# Shaping a nanobody against a DUF2188 domain-containing protein

Target, a DUF2188 domain-containing protein: MADDYWATKHPNGWQVKGAGNERATSVHRTQADAWSEAKSRARASGGEAYLTKENGQIRERNTYGRDPRSTKG

Starting nanobody: QVQLVESGGGLVRTGGSLRLSCAASGSTLSDYEVKWYRQAPGLQREWIATIDTKGNAYYASSVEGRFTGSRENEETVYLYLNNLEPEDTAVYYCEVFSVGGPVSYWGQGTQVTVSS

Structure prediction before any mutation:
Amino acid sequence: MADDYWATKHPNGWQVKGAGNERATSVHRTQADAWSEAKSRARASGGEAYLTKENGQIRERNTYGRDPRSTKG
Amino acid sequence: QVQLVESGGGLVRTGGSLRLSCAASGSTLSDYEVKWYRQAPGLQREWIATIDTKGNAYYASSVEGRFTGSRENEETVYLYLNNLEPEDTAVYYCEVFSVGGPVSYWGQGTQVTVSS
């Protein structure tokens, strides 16, 4: 199942949230750690990872799934 | 709600392997995502792995391909550290995350020291 993951600001640091999941999936102390986990989760599911600025604007976006016939490419 | 204990650290040579354990006192870990972090002297604590409740594992790029997280029973989550390098020297910590709740459970940490 392809799921998208968002790394966004959280009062205790930065959070990773799955798309369609209104609750925080995890909280990290730094943006870099949250972004790393968001990318890893998106890569594992074949979805997209989004990193936002503190104001909510998207800073980075990585996509990992676009080939339904092969996990190699 | 749960108290965590990390274990399995030690002194190993470059290229060596260790298995770290994260266990809860007074509870199982089956309902929690378990995260691993490490902190090297003078550096910030960094996230390195998450093992979700389904047993899927996710890794920081610095350790992906060398570290493997697994749930082998309901009480303990493991982190297998393979092909260790001196840069992996750190205190390793686990913590748990409840769905919809704060991430509040730190263990004491376990020291991993990798000699060249």

The site spans a target strand (Thr25 to His28), its flanking loops and a helix (Asp33 to Ala44). The nanobody approaches it with its binding loops, CDR1 to CDR3, and part of its framework. Numbering is sequential along each chain and follows no antibody scheme.

Every structure and outcome here is computed, and none comes from an assay. Each mutant is built from and compared with the current lead, initially the starting nanobody. Mutated residues always belong to the nanobody.

## Mutant 1

With arginine in place of both Lys35 (CDR1) and Tyr58 (CDR2), the mutant comes out far behind in the prediction. No reliable complex emerges. In the lead, Lys35 hydrogen-bonds to target Ser26 and rests against His28, while Tyr58 lies on the target helix at Ser40, Arg41 and Ala44. Arginine may be too bulky at 35, or be repelled by Arg41 at 58.

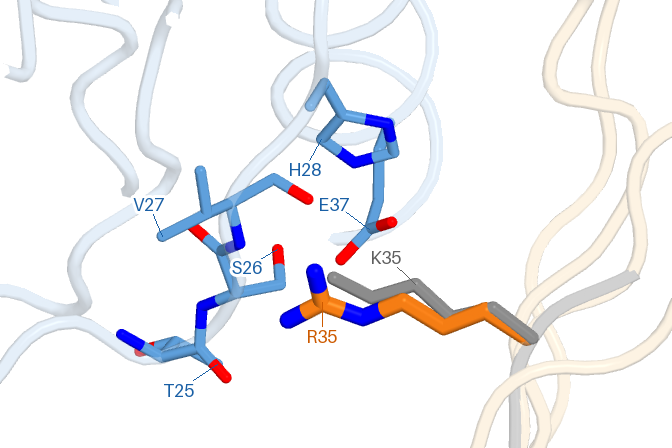
Arginine in place of Lys35 on the lead's pose, near target Ser26, His28 and Glu37, with the old side chain gray, the new orange and the target blue. The close-ups each come from a single predicted structure, whose polar contacts are dashed; the text goes by what most predictions agree on, which may be fewer bonds.

## Mutant 2

Serine in place of Lys35, with glutamine in place of Gly100 (CDR3), is predicted to be strongly deleterious. The model cannot place this mutant dependably. Gly100 has no lasting contact to lose, so suspicion falls on serine, probably too short to reach target Ser26 and His28.

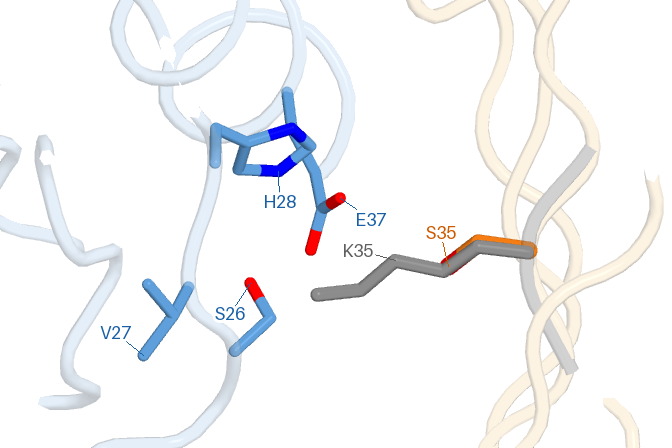
Serine in place of Lys35 on the lead's pose, near target Ser26 and His28.

## Mutant 3

Arginine in place of Thr50 and aspartate in place of Tyr59, both in CDR2, make binding much less likely, by the model. Docking becomes uncertain. In the lead, Thr50 hydrogen-bonds to target Glu37, and the Tyr59 backbone to target Ser40. Arginine complements Glu37 in charge but may not fit a space suited to threonine.

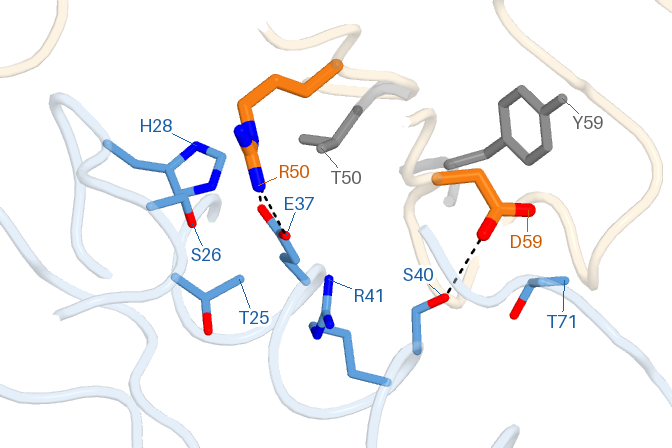
Arginine in place of Thr50 and aspartate in place of Tyr59, with target Glu37, Ser40 and Arg41.

## Mutant 4

Leucine in place of Glu33 (CDR1), with threonine in place of both Gly101 and Val103 (CDR3), falls far behind in the prediction. No credible arrangement is found. Leucine cannot keep Glu33's salt bridge to target Arg41, but the CDR3 mutations could also matter: although neither position holds the target steadily, replacing glycine restricts a loop's shape.

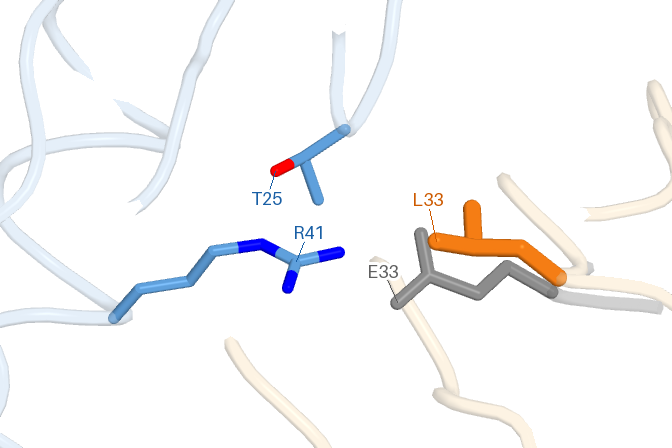
Leucine in place of Glu33 on the lead's pose, near target Thr25 and Arg41.

## Mutant 5

This mutant has aspartate in place of Tyr59, glutamine in place of Phe97 (CDR3) and aspartate in place of Gly100. It comes out ahead in the prediction and becomes the current lead.

Asp59 keeps the backbone bond to target Ser40 and adds a salt bridge to Arg43, while Asp100 gains one to target Arg23. Gln97 trades phenylalanine's broad packing along target Ala24 to Val27 for a hydrogen bond to the Val27 backbone. These polar partners plausibly suit an arginine-rich surface with an accessible strand, though their contributions cannot be separated. Asp59's presence here suggests that Arg50 was the difficulty in mutant 3.

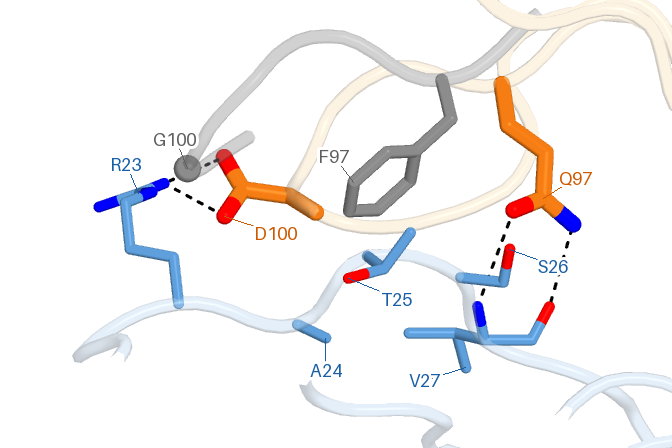
Glutamine in place of Phe97 and aspartate in place of Gly100, with target Arg23 to Val27.

## Mutant 6

Phenylalanine in place of Asp59, with glycine in place of Pro102 (CDR3), is much less likely to bind, by the model. Its position on the target is unresolved. Phenylalanine cannot form the salt bridge to target Arg43. Pro102 only grazes target Val27, but its rigid ring may help hold CDR3 in shape.

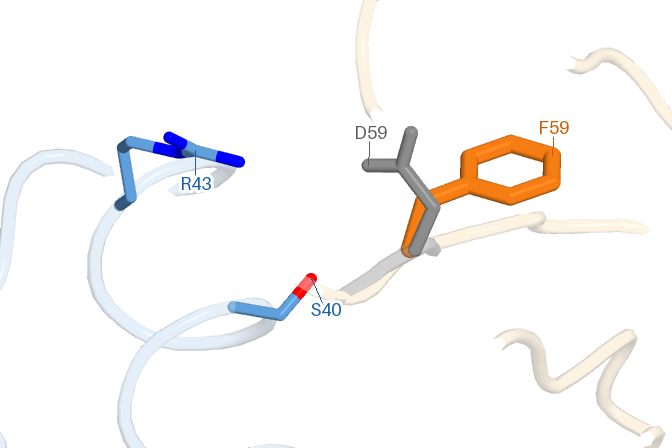
Phenylalanine in place of Asp59 on the lead's pose, near target Ser40 and Arg43.

## Mutant 7

Tyrosine in place of Thr50, valine in place of Tyr58 and glycine in place of Pro102 are together predicted to be highly deleterious. No trustworthy complex results. Tyrosine may crowd target Glu37, valine offers the helix less surface than a ring, and glycine may again loosen CDR3.

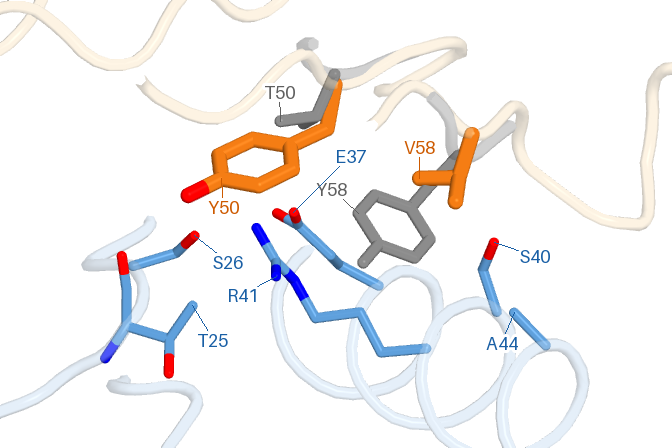
Valine in place of Tyr58 and tyrosine in place of Thr50 on the lead's pose, near target Glu37, Ser40, Arg41 and Ala44.

## Mutant 8

With lysine in place of Tyr58 and proline in place of both Val99 and Gly101 in CDR3, the prediction puts the mutant far behind. The model finds no convincing fit. Lysine would bring positive charge toward target Arg41, and the prolines could distort the loop where Val99 rests on target Arg23.

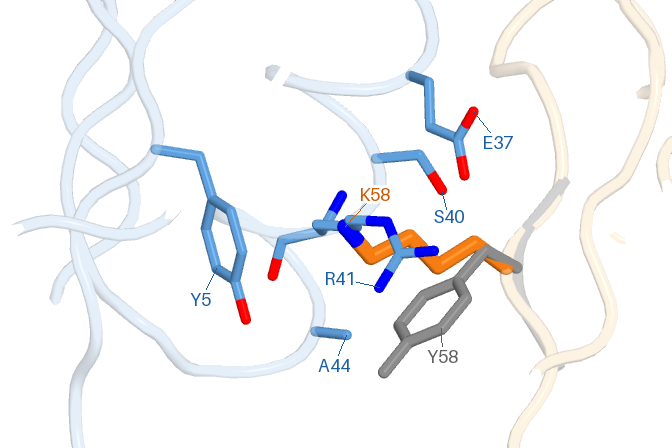
Lysine in place of Tyr58 on the lead's pose, near target Ser40, Arg41 and Ala44.

## Mutant 9

Glycine in place of Glu33 and asparagine in place of Ser98 (CDR3) make binding more likely, by the model. This mutant becomes the current lead.

Glu33 bonds to target Ser26 and Arg41 but also sits near the like-charged Glu37. Glycine gives up those bonds and removes the repulsion, so the salt bridge is evidently dispensable. Where Ser98 has no steady contact, Asn98 pairs backbone to backbone with target Val27.

Neighbors shift too. Lys35 leaves target Ser26 and Glu37 for the Val27 backbone, Gln97 bonds to the target's Thr25 backbone, and Val99 settles on target Ala24. Better pairing with the strand may explain the gain.

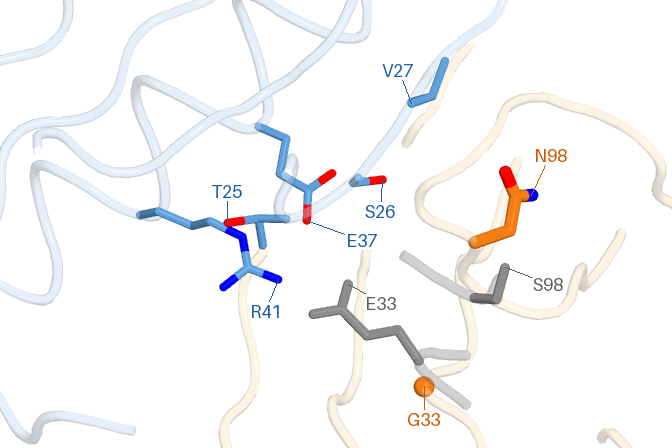
Glycine in place of Glu33 and asparagine in place of Ser98, with target Ser26, Val27, Glu37 and Arg41.

## Mutant 10

Valine in place of Lys35, with serine in place of Gly101, is predicted to be severely deleterious. The complex is no longer well defined. Valine's side chain cannot donate lysine's hydrogen bond to the target's Val27 backbone, and serine may disturb CDR3 where it skims target Asn12.

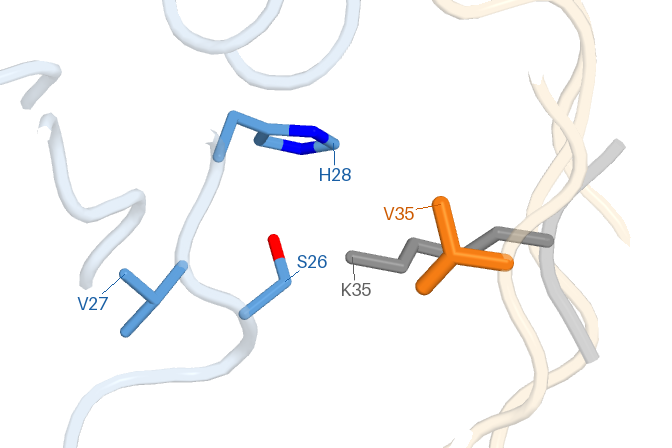
Valine in place of Lys35, with target Ser26, Val27 and His28.

## Mutant 11

Serine in place of both Lys35 and Gly101, with isoleucine in place of Val99, comes out far behind in the prediction. Placement is again unreliable. Serine probably cannot reach the target strand from 35, and isoleucine adds bulk where Val99 meets target Ala24 and Thr25.

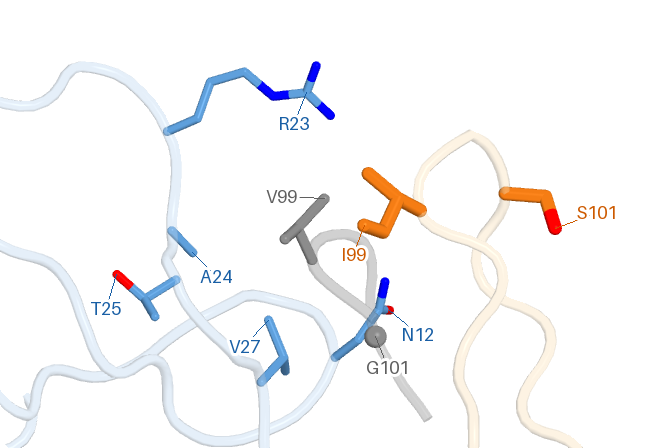
Isoleucine in place of Val99 and serine in place of Gly101 on the lead's pose, near target Asn12, Ala24, Thr25 and Val27.

## Mutant 12

Aspartate in place of Asn56 (CDR2), glutamate in place of Asp59 and tryptophan in place of Asp100 are together predicted to be roughly neutral, so the lead stands. Position 56 stays clear of the target. Glu59 keeps the backbone bond to target Ser40 but lacks the Arg43 salt bridge, and Trp100 loses the links to target Asn12 and Arg23. Neither salt bridge therefore seems essential.

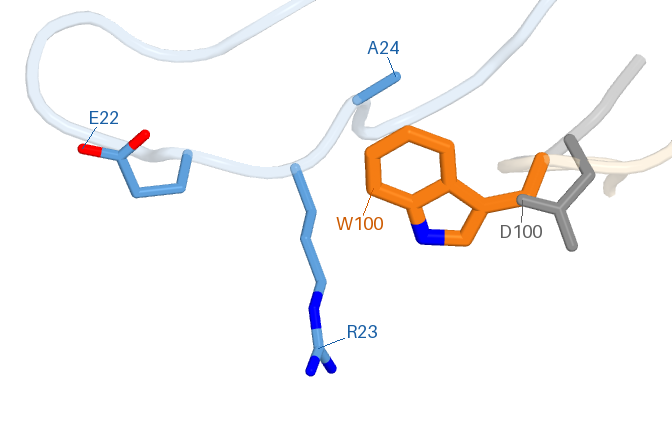
Tryptophan in place of Asp100, with target Glu22, Arg23 and Ala24.

## Mutant 13

With threonine in place of Asp31 (CDR1) and phenylalanine in place of Asp59, the mutant comes out ahead in the prediction and becomes the current lead. Neither residue at 31 holds the target. Phe59 gives up the bridge to target Arg43 but keeps the backbone bond to Ser40. Elsewhere, Val103 gains a backbone hydrogen bond to target Arg29, and framework Trp47 loses contact with target Ser40.

These contacts do not clearly explain the gain. Tolerance of Phe59 points to Gly102 as the problem in mutant 6, although the backgrounds differ.

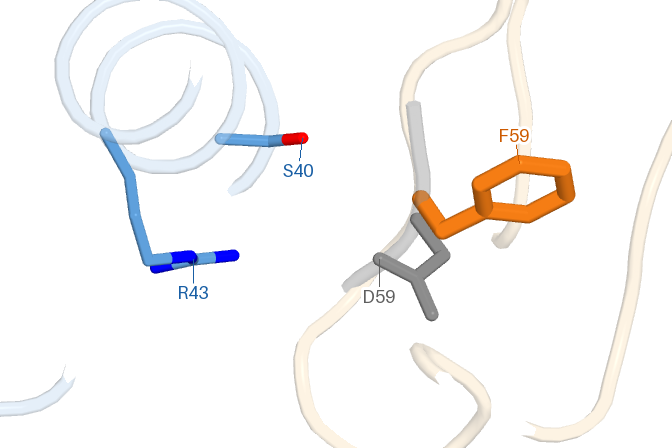
Phenylalanine in place of Asp59, with target Ser40 and Arg43.

## Mutant 14

Serine in place of Gly101 and threonine in place of Val103 leave the mutant far less likely to bind, by the model. Both positions disengage, costing the bond to target Arg29. Asn98 loses its pairing with target Val27, Gln97 switches from the target's Thr25 backbone to Val27, and Val99 slides from target Ala24 to Ser26. Two small mutations apparently shift CDR3 along the strand.

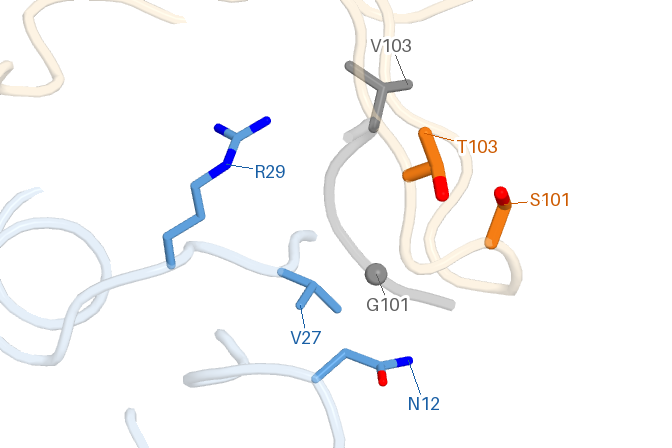
Threonine in place of Val103 and serine in place of Gly101, with target Asn12, Val27 and Arg29.

## Mutant 15

Tryptophan in place of Lys35, with aspartate in place of Glu95 (CDR3), is predicted to be strongly deleterious. No dependable binding mode appears. Tryptophan may be too large for lysine's spot by target Val27, and aspartate too short for Glu95's salt bridge to target Arg29.

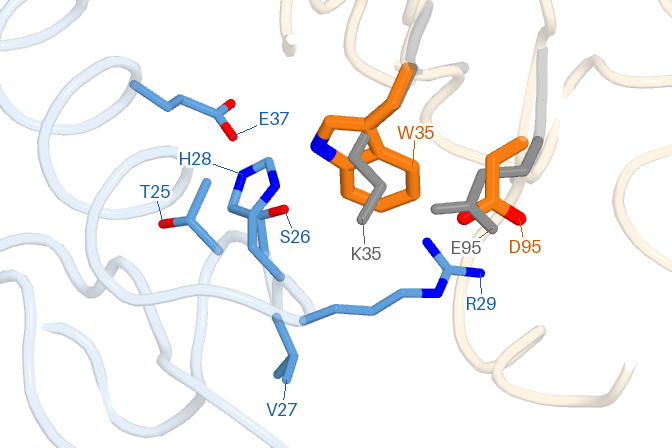
Tryptophan in place of Lys35 and aspartate in place of Glu95 on the lead's pose, near target Val27, His28 and Arg29.

## Mutant 16

Lysine in place of Tyr58, serine in place of Asn98 and glutamate in place of Asp100 land far behind in the prediction. The model cannot settle on a complex. Lysine removes the ring from the target helix, and serine may weaken the pairing with target Val27. Glutamate keeps its charge and, given the tolerance of Trp100, is a less likely cause.

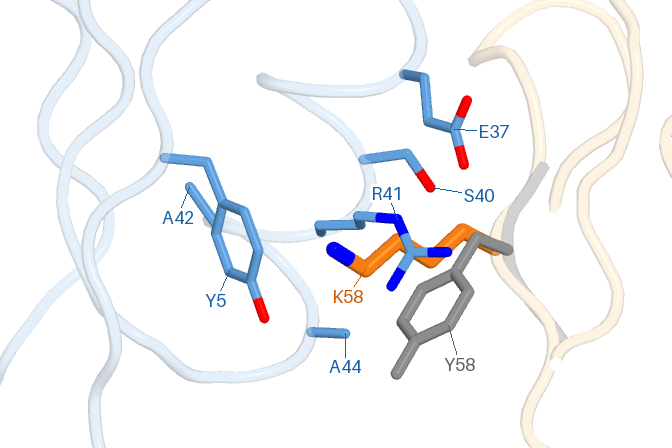
Lysine in place of Tyr58 on the lead's pose, near target Ser40, Arg41 and Ala44.

## The resulting design

The best design is mutant 13: QVQLVESGGGLVRTGGSLRLSCAASGSTLSTYGVKWYRQAPGLQREWIATIDTKGNAYFASSVEGRFTGSRENEETVYLYLNNLEPEDTAVYYCEVQNVDGPVSYWGQGTQVTVSS

It differs from the start in carrying Thr31, Gly33, Phe59, Gln97, Asn98 and Asp100. It comes out far ahead of the start in the prediction, with moderate confidence in the modelled interface.

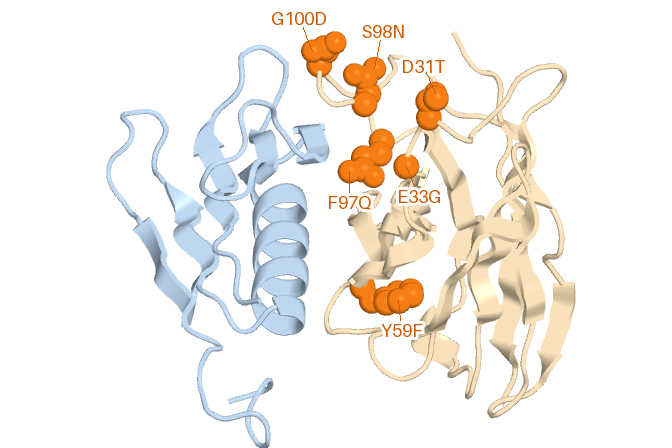
The final complex, with the target pale blue, the nanobody pale orange and side chains that differ from the start as orange spheres.

## What this target wants from a binder

The predictions favor hydrogen bonds to the target strand's backbone, supplied by a long donor at nanobody position 35 (lysine), a polar side chain at 97 (glutamine) and the backbone of Asn98. Against the target helix they favor small, polar Thr50 and aromatic Trp47 and Tyr58. Acidic Glu64 and Glu95 meet target Arg43 and Arg29, while positions 59 and 100 accept both acidic and aromatic residues.

The predictions argue against replacing Lys35 or Tyr58, enlarging Thr50, or altering Gly101, Pro102 and Val103, which probably shape CDR3. An acid at 33, near target Glu37, may also be best avoided. Because every mutant combines mutations, these preferences for individual positions remain inferences.